Mutations in a minibinder against an HxlR family regulator

A tyrosine on a helix near the C-terminus marked the binding site of the target, an HxlR family transcriptional regulator from Bifidobacteriaceae. All structures and binding effects reported here were computed, and none were measured.

Target sequence: MTQKDMCDGYENPQNYNVFAAQCPSRKLLTDATRRWSILVLAALLGQSRRFGQLRSDVEGISDRMLSQTLGLLVEDGLVARDDSGDAPIYSLTEPGKTVAQPTAQLFTAIYQALDQMPEGDTLSA

Starting binder, 84 residues: PSAEELAEAFLIVLNRLYEEMDKDPESPRVRELYEELKEIRRLYVENGGGKHLAQYFKNTIDFIRRRLEEVEEERRRREAAAAQ

Predicted structure:
């Protein structure tokens, strides 16, 4: 275990640093903020969903991208997949809920920013 | 309250709603929090809240309403099966 693996610039393994490229907290940040990850995490707040339900919840995502996104989030420990029933059901783990909850604030901030922009021509085609 | 305070209140109530749905989506508390979201959005609009955020709040409320309809339908199926 090198300093590189334990959040460069910190000697205590309990000290995470999202600004250190090799720190586990940086990997978690990167994976949670990928293009589709934020939307998938937000869609799982307060509910568990099957693959098809998530695909419907997250407009525009392909089956391939949803599968890759779910696989990554399960590997990171943010999403749990339950295979015990007829089809896999996805839900947030406790760390997943903690990471996903702020997405509502992020989305609110985006719409507040849109309200601050000039009417009707900033992000339209 | 200001539009900004109402937007913050919406987020607080929304997070509590997610927590309650996670525990028991059939709880009366879930329905109470859902009604509170609708009231906060109404006040947000009345207090000069921005149209894009007001629409996002409406979309969020509509998404939750559809989820609560799914929960109610599952409850009815479960009760019908138990009655046989």
């Amino acid at each position: 275990m090198t300093q590189k693996d334990m959040c460069d610039g910190y000697e205590n393994p309990q000290n995470y640093n999202v600004f250190a490229a090799q720190c586990p907290s940086r990997k978690l940040l990167t994976d949670a903020t990928r293009r589709w990850s934020i939307l998938v995490l937000a869609a799982l707040l307060g509910q568990s969903r099957r693959f098809g339900q998530l695909r419907s919840d997250v407009e525009g995502i392909s089956d391939r991208m949803l599968s890759q996104t779910l696989g990554l989030l399960v590997e990171d420990g943010l999403v749990a997949r339950d295979d015990s029933g007829d089809a896999p059901i996805y839900s947030l783990t406790e760390p997943g809920k903690t990471v996903a909850q702020p997405t509502a604030q992020l989305f609110t901030a985006i719409y507040q920013a849109l309200d601050q922009m000039p009417e009707g021509d900033t992000l339209s085609a | 309250p200001s539009a900004e305070e109402l937007a913050e209140a919406f987020l607080i109530v929304l997070n509590r709603l997610y927590e309650e749905m996670d525990k028991d989506p059939e709880s009366p508390r879930v329905r109470e929090l859902y009604e509170e979201l609708k009231e906060i959005r109404r006040l947000y609009v009345e207090n000069g809240g921005g149209k894009h955020l007001a629409q996002y709040f409406k979309n969020t409320i509509d998404f939750i309403r559809r989820r609560l309809e799914e929960v109610e339908e599952e409850r009815r199926r479960r009760e019908a099966a138990a009655a046989q």

Helix 3 of the binder lay against that tyrosine, Tyr111, and its neighbors from Phe107 to Asp115, and also reached the target loop spanning Leu45 to Arg49. Binder helix 1 met the same loop and the target helix from Lys97 to Thr108. Each step mutated the working design, the best binder up to that point, and was compared with it.

Step 1. D22S replaced a helix 1 aspartate that formed a salt bridge with target Lys97 but sat near the like-charged target Glu94. Our calculations indicated that the mutation was neutral toward complex formation, and it was not kept. Serine hydrogen-bonded to Lys97, which may have compensated for the lost ion pair.

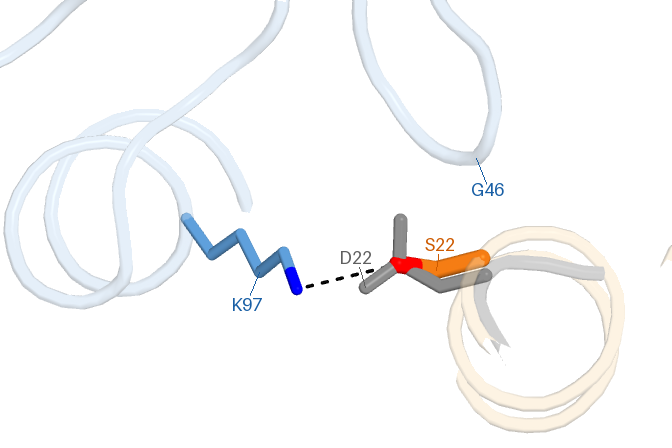
D22S near target Gly46 and Lys97, with the old side chain gray, the new one orange and target residues blue. Here and below, any dashes link polar atoms that lie close in one sampled model; the text counts only contacts that most of the models share.

Step 2. M21A shortened a helix 1 methionine that rested against target Gly46. The predicted effect on binding was neutral, and the working design stood. Alanine still reached Gly46, suggesting that the longer side chain added little.

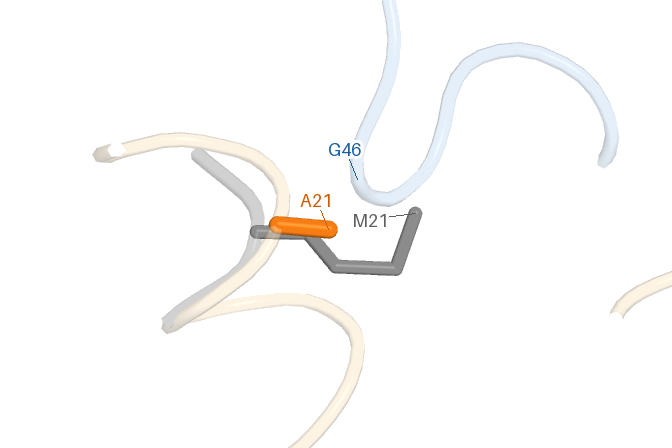
M21A beside target Gly46.

Step 3. K51M changed a helix 3 lysine that made a backbone hydrogen bond to target Asp115 and a salt bridge with target Glu119. The computed call was worse, and lysine stayed. The variant could not be placed reliably on the target. Methionine has a similar length but no charge, so it plausibly suited this acidic patch less well.

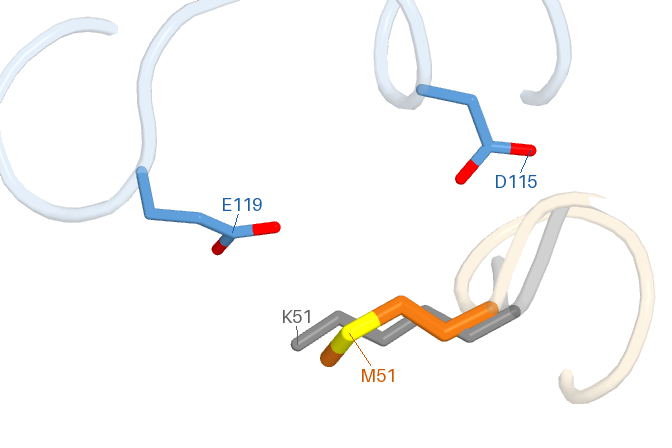
K51M with target Asp115 and Glu119.

Step 4. N15L replaced a helix 1 asparagine that only grazed target Gln101. Compared with the working design, it was predicted to enhance affinity, and it was carried forward. Leucine settled against Gln101, although binder Leu11 lost contact with target Thr108. A nonpolar side chain probably covered the glutamine's methylene groups better, and leucine also favors helices more than asparagine does.

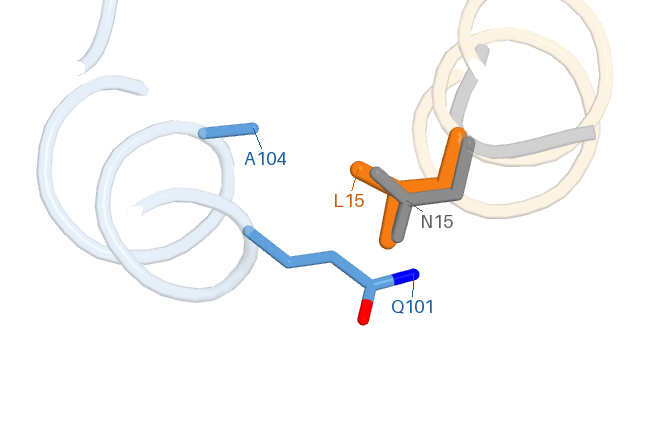
N15L with target Gln101 and Ala104.

Step 5. D22S, now alongside Leu15, removed the binder aspartate paired with target Lys97. No effect on affinity was expected from the calculation, and Asp22 remained. Serine lay against target Gly46 instead, implying that the salt bridge contributed little overall.

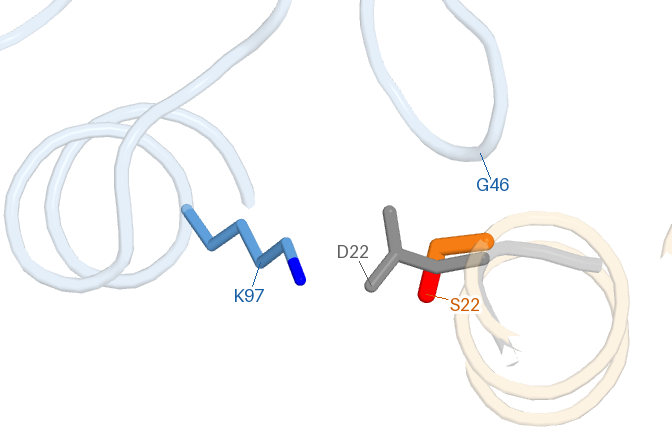
D22S with target Gly46 and Lys97.

Step 6. R29N altered a helix 2 arginine that had no persistent contact with the target. Our calculations indicated no shift in complex formation, and the mutation was dropped. Asparagine also stayed clear of the target. The salt bridge from binder Lys51 to target Glu119 disappeared without evident cost, so its loss alone may not explain step 3.

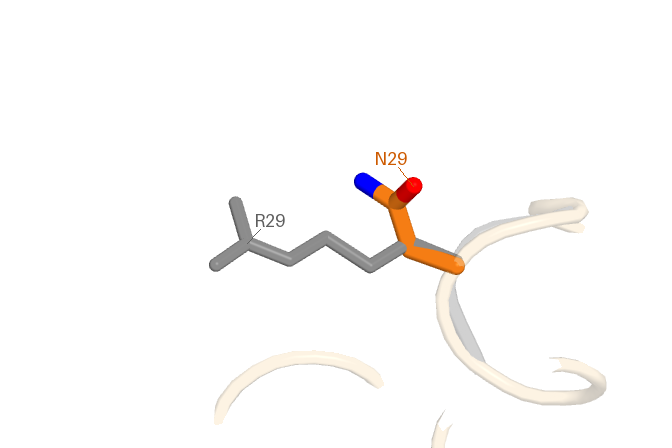
R29N, with no target residue near enough to draw.

Step 7. H52R replaced a helix 3 histidine that leaned on target Leu114 and Asp115 and made a backbone hydrogen bond to the latter. The modelled effect on binding was detrimental, and histidine was retained. Arginine kept these contacts and added a hydrogen bond to the Leu114 backbone, but binder Lys51 lost its backbone bond to Asp115. The longer side chain may have displaced the start of helix 3.

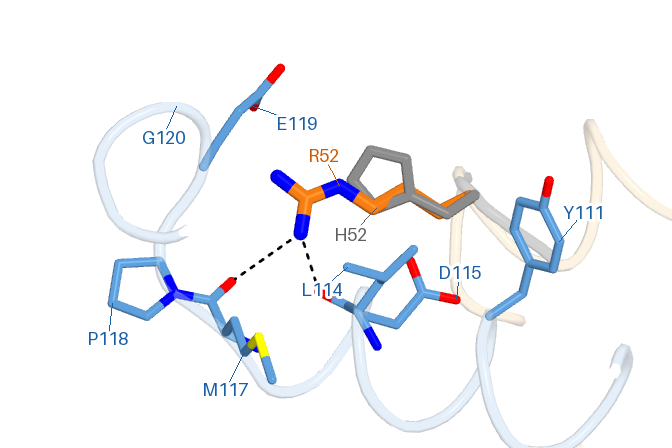
H52R among target residues including Tyr111, Leu114, Asp115 and Glu119.

Step 8. I12E, D22S and K23R were combined in helix 1, where Asp22 paired with target Lys97 and neither Ile12 nor Lys23 engaged the target. The predicted call was no difference, and the set was not adopted. Glu12 and Arg23 remained outside the interface, while Ser22 only brushed target Gly46 and Lys97. Opposing effects could not be excluded.

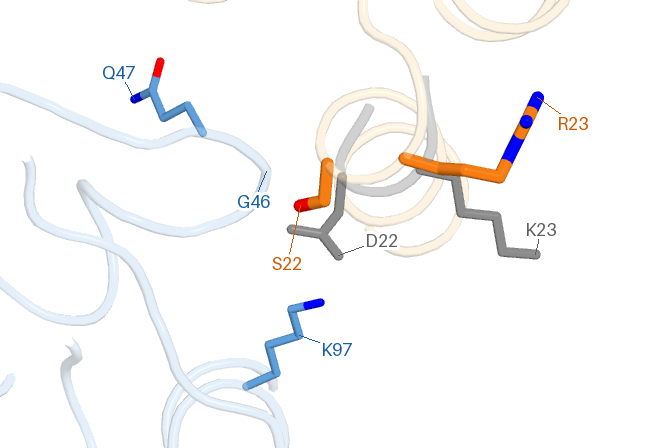
D22S and K23R near target Gly46, Gln47 and Lys97.

Step 9. L53A truncated a helix 3 leucine nestled among target Thr108, Tyr111 and Gln112, with a backbone hydrogen bond to Asp115. It was predicted to reduce affinity relative to the working design, which kept leucine. Alanine preserved the hydrogen bond but otherwise reached only Tyr111. Binder His52 gained contact with Tyr111, and binder Tyr56 and Phe57 with Thr108, yet this apparently did not replace the surface leucine had buried.

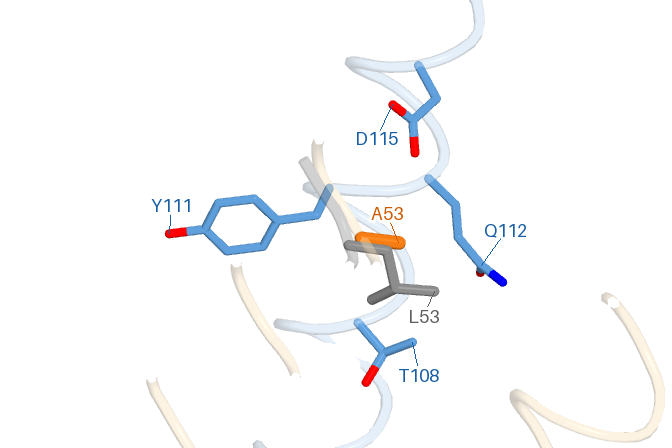
L53A with target Thr108, Tyr111, Gln112 and Asp115.

Step 10. L53N, Q55R and R67Q were made together in helix 3. Leu53 had occupied the Thr108, Tyr111 and Gln112 patch of the target, Gln55 had no lasting contact, and Arg67 had lain against target Gln47 near the like-charged Arg49. The expected effect on affinity was strongly detrimental, and all were discarded. No dependable binding geometry emerged. A polar asparagine in leucine's place was a plausible cause, but no mutation was isolated.

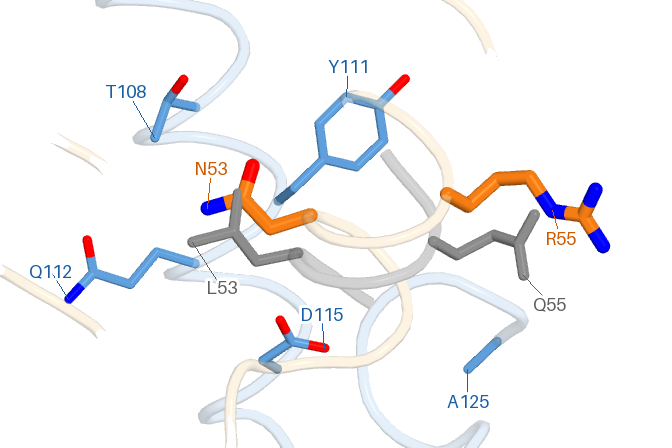
L53N and Q55R near target residues including Thr108, Tyr111, Gln112 and Asp115.

Step 11. L15W, L53F and E70I changed the binder leucine against target Gln101, the leucine beside target Tyr111, and a helix 3 glutamate paired with target Arg49. Our calculations indicated that the set strongly disfavored complex formation, and it was rejected. The binder's placement became uncertain. The larger rings may have crowded the interface, and isoleucine could not form the salt bridge, but these effects were inseparable.

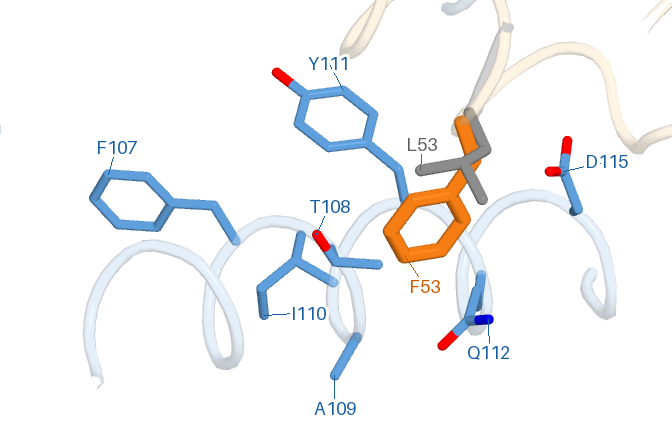
L53F, with the variant superimposed on the earlier design's pose, beside target Phe107 through Gln112 and Asp115.

Step 12. Y56E replaced a helix 3 tyrosine that lay against target Phe107 and Tyr111. The predicted effect on binding was highly detrimental, so tyrosine stayed. Glutamate touched and hydrogen-bonded to Tyr111 but no longer reached Phe107. That bond probably could not repay the loss of aromatic packing and the cost of placing a charge on a hydrophobic surface.

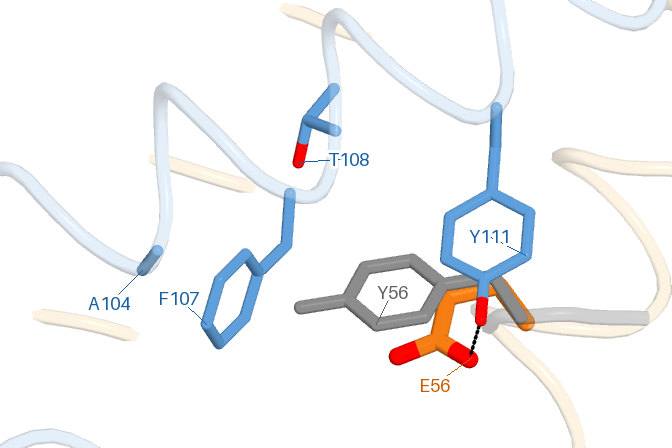
Y56E with target Ala104, Phe107, Thr108 and Tyr111.

Step 13. M21A, N59D and F63M were combined. Met21 had touched target Gly46, while in helix 3 Asn59 was free of the target and Phe63 met target Gln47 and Asp57. The computed call was better, and all three entered the working design. Ala21 kept its contact, and neither Asp59 nor Met63 held any. Binder Asp22 drew against target Lys97, and binder Arg67 hydrogen-bonded to the backbone of target Leu45. A closer fit at the loop may have helped, but no single mutation could be credited.

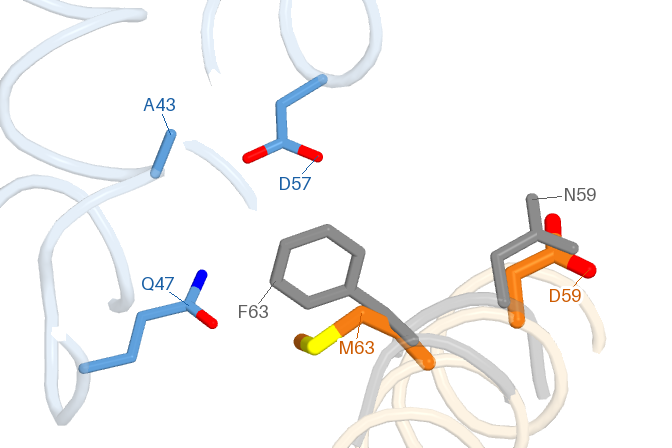
F63M and N59D near target Ala43, Gln47 and Asp57.

Step 14. D22S was applied to the updated binder, in which Asp22 contacted target Gly46 and formed a salt bridge with Lys97. It was predicted to preserve the affinity of the working design and was not retained. Serine only skimmed both residues, again suggesting that this position carried little weight.

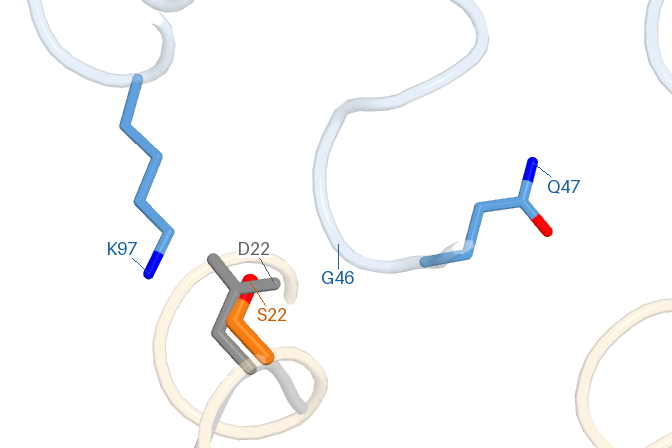
D22S with target Gly46, Gln47 and Lys97.

Step 15. R67N shortened the helix 3 arginine that lay along target Gln47 and hydrogen-bonded to both it and the Leu45 backbone. The expected effect on affinity was detrimental, and arginine remained. Asparagine kept only a hydrogen bond to Gln47. It was probably too short to cover that residue or reach the loop's main chain.

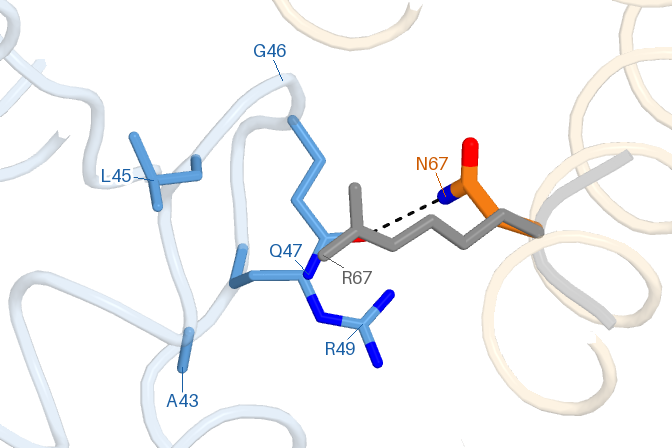
R67N with target Ala43, Leu45, Gly46, Gln47 and Arg49.

Step 16. A21G removed the helix 1 methyl group that touched target Gly46. Our calculations indicated that this was neutral toward complex formation, and alanine was kept. Glycine made only faint contact, while binder Asp22 hydrogen-bonded to the Gly46 backbone. Binder Arg67 exchanged its bond to target Gln47 for one to the Ala43 backbone and approached the like-charged Arg49. These shifts may have balanced out.

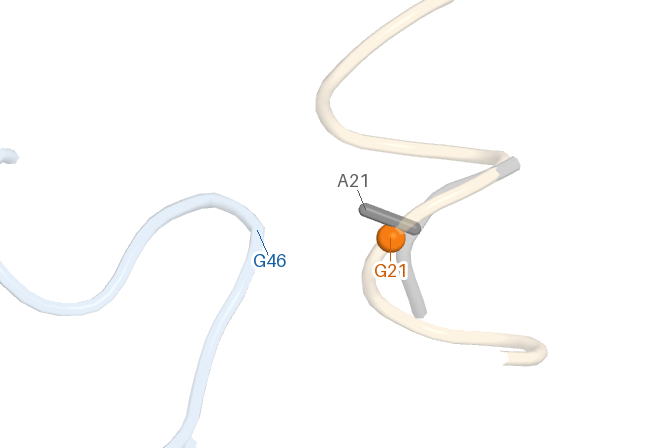
A21G beside target Gly46.

Step 17. I12E replaced a helix 1 isoleucine that lay outside the interface. The predicted effect on binding was favorable, and the mutation joined the working design. Glutamate did not engage the target either, so contacts did not explain the gain. The same mutation had brought no net benefit in step 8, with other mutations and in an earlier background.

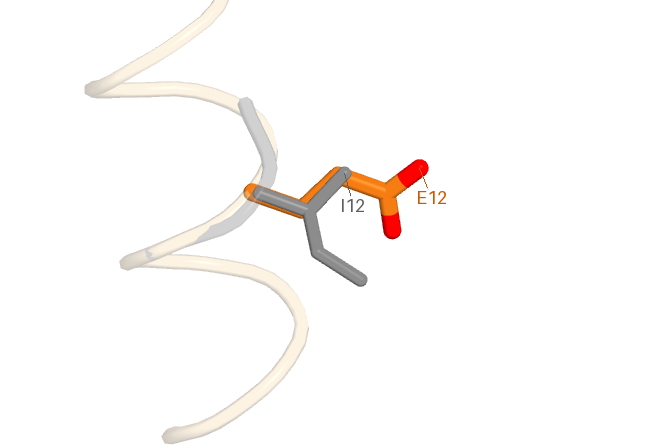
I12E, with no target residue close enough to show.

Step 18. L15Y, G50R and H52R altered the binder leucine on target Gln101, the loop glycine that grazed target Asp115 just before helix 3, and the histidine on Leu114 and Asp115. The computed call was much worse, and none was kept. Tyr15 touched target Gln101 and Ala104 and hydrogen-bonded to the Gln101 and Gln105 backbones, and binder Leu11 regained target Thr108. Both arginines contacted Asp115, Arg50 also bonding to its backbone, but Arg52 missed Leu114. Binder Lys51 lost its bonds to Asp115 and Glu119, a disruption that may have outweighed the additions.

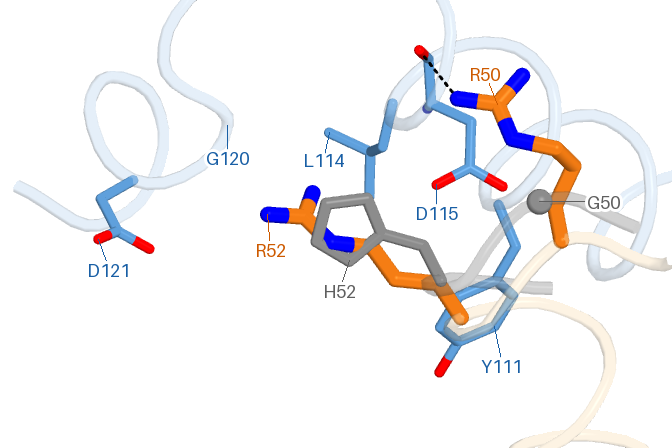
H52R and G50R near target residues including Tyr111, Leu114 and Asp115.

Step 19. G50A added a methyl group to the binder loop glycine that lightly touched target Asp115. Compared with the working design, it was predicted to reduce affinity sharply, and glycine was retained. Alanine pressed against Asp115, and binder Lys51 lost its backbone bond to that residue, as it had with Arg50. This turn probably needed glycine's small size or its wider range of backbone angles.

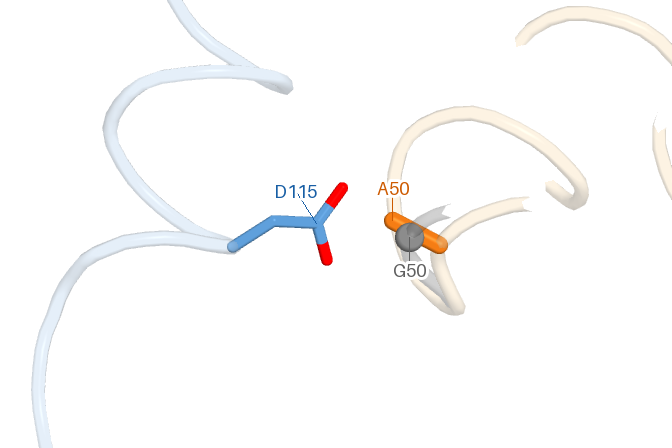
G50A beside target Asp115.

The best design overall came from step 17 and carried I12E, N15L, M21A, N59D and F63M. It was predicted to bind far better than the starting binder, and its interface was modelled with confidence.

Final binder: PSAEELAEAFLEVLLRLYEEADKDPESPRVRELYEELKEIRRLYVENGGGKHLAQYFKDTIDMIRRRLEEVEEERRRREAAAAQ

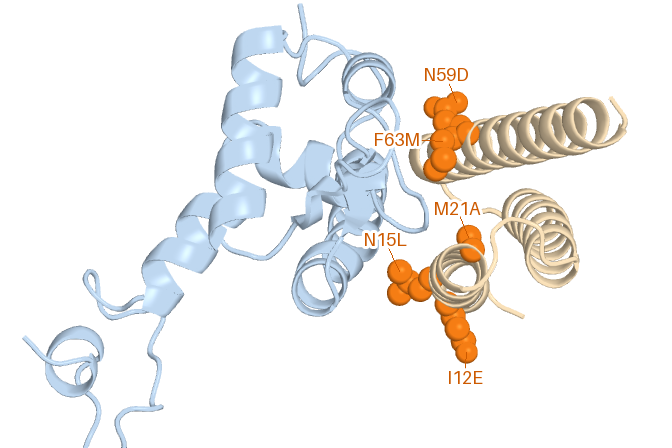
The final complex, with the target pale blue, the binder pale orange and side chains that differ from the start as orange spheres.

The predictions favored a binder whose helix 3 began snugly against target Asp115, with backbone hydrogen bonds from Lys51, His52 and Leu53 and a glycine at position 50. They also favored a leucine-sized nonpolar side chain at 53 against target Thr108, Tyr111 and Gln112, and an aromatic ring at 56 against Phe107 and Tyr111. Leucine at 15 suited target Gln101, and a long hydrogen-bond donor, arginine, at 67 suited the loop around Gln47. Binder Leu11, Tyr18 and Glu70 kept contacts but were never varied alone. Positions 21 and 22 tolerated smaller residues, and glutamate was preferred at 12 for unexplained reasons. The changes to avoid, as predicted, were a side chain at 50, methionine at 51, arginine at 52, truncation at 53 or 67, and an acidic residue at 56.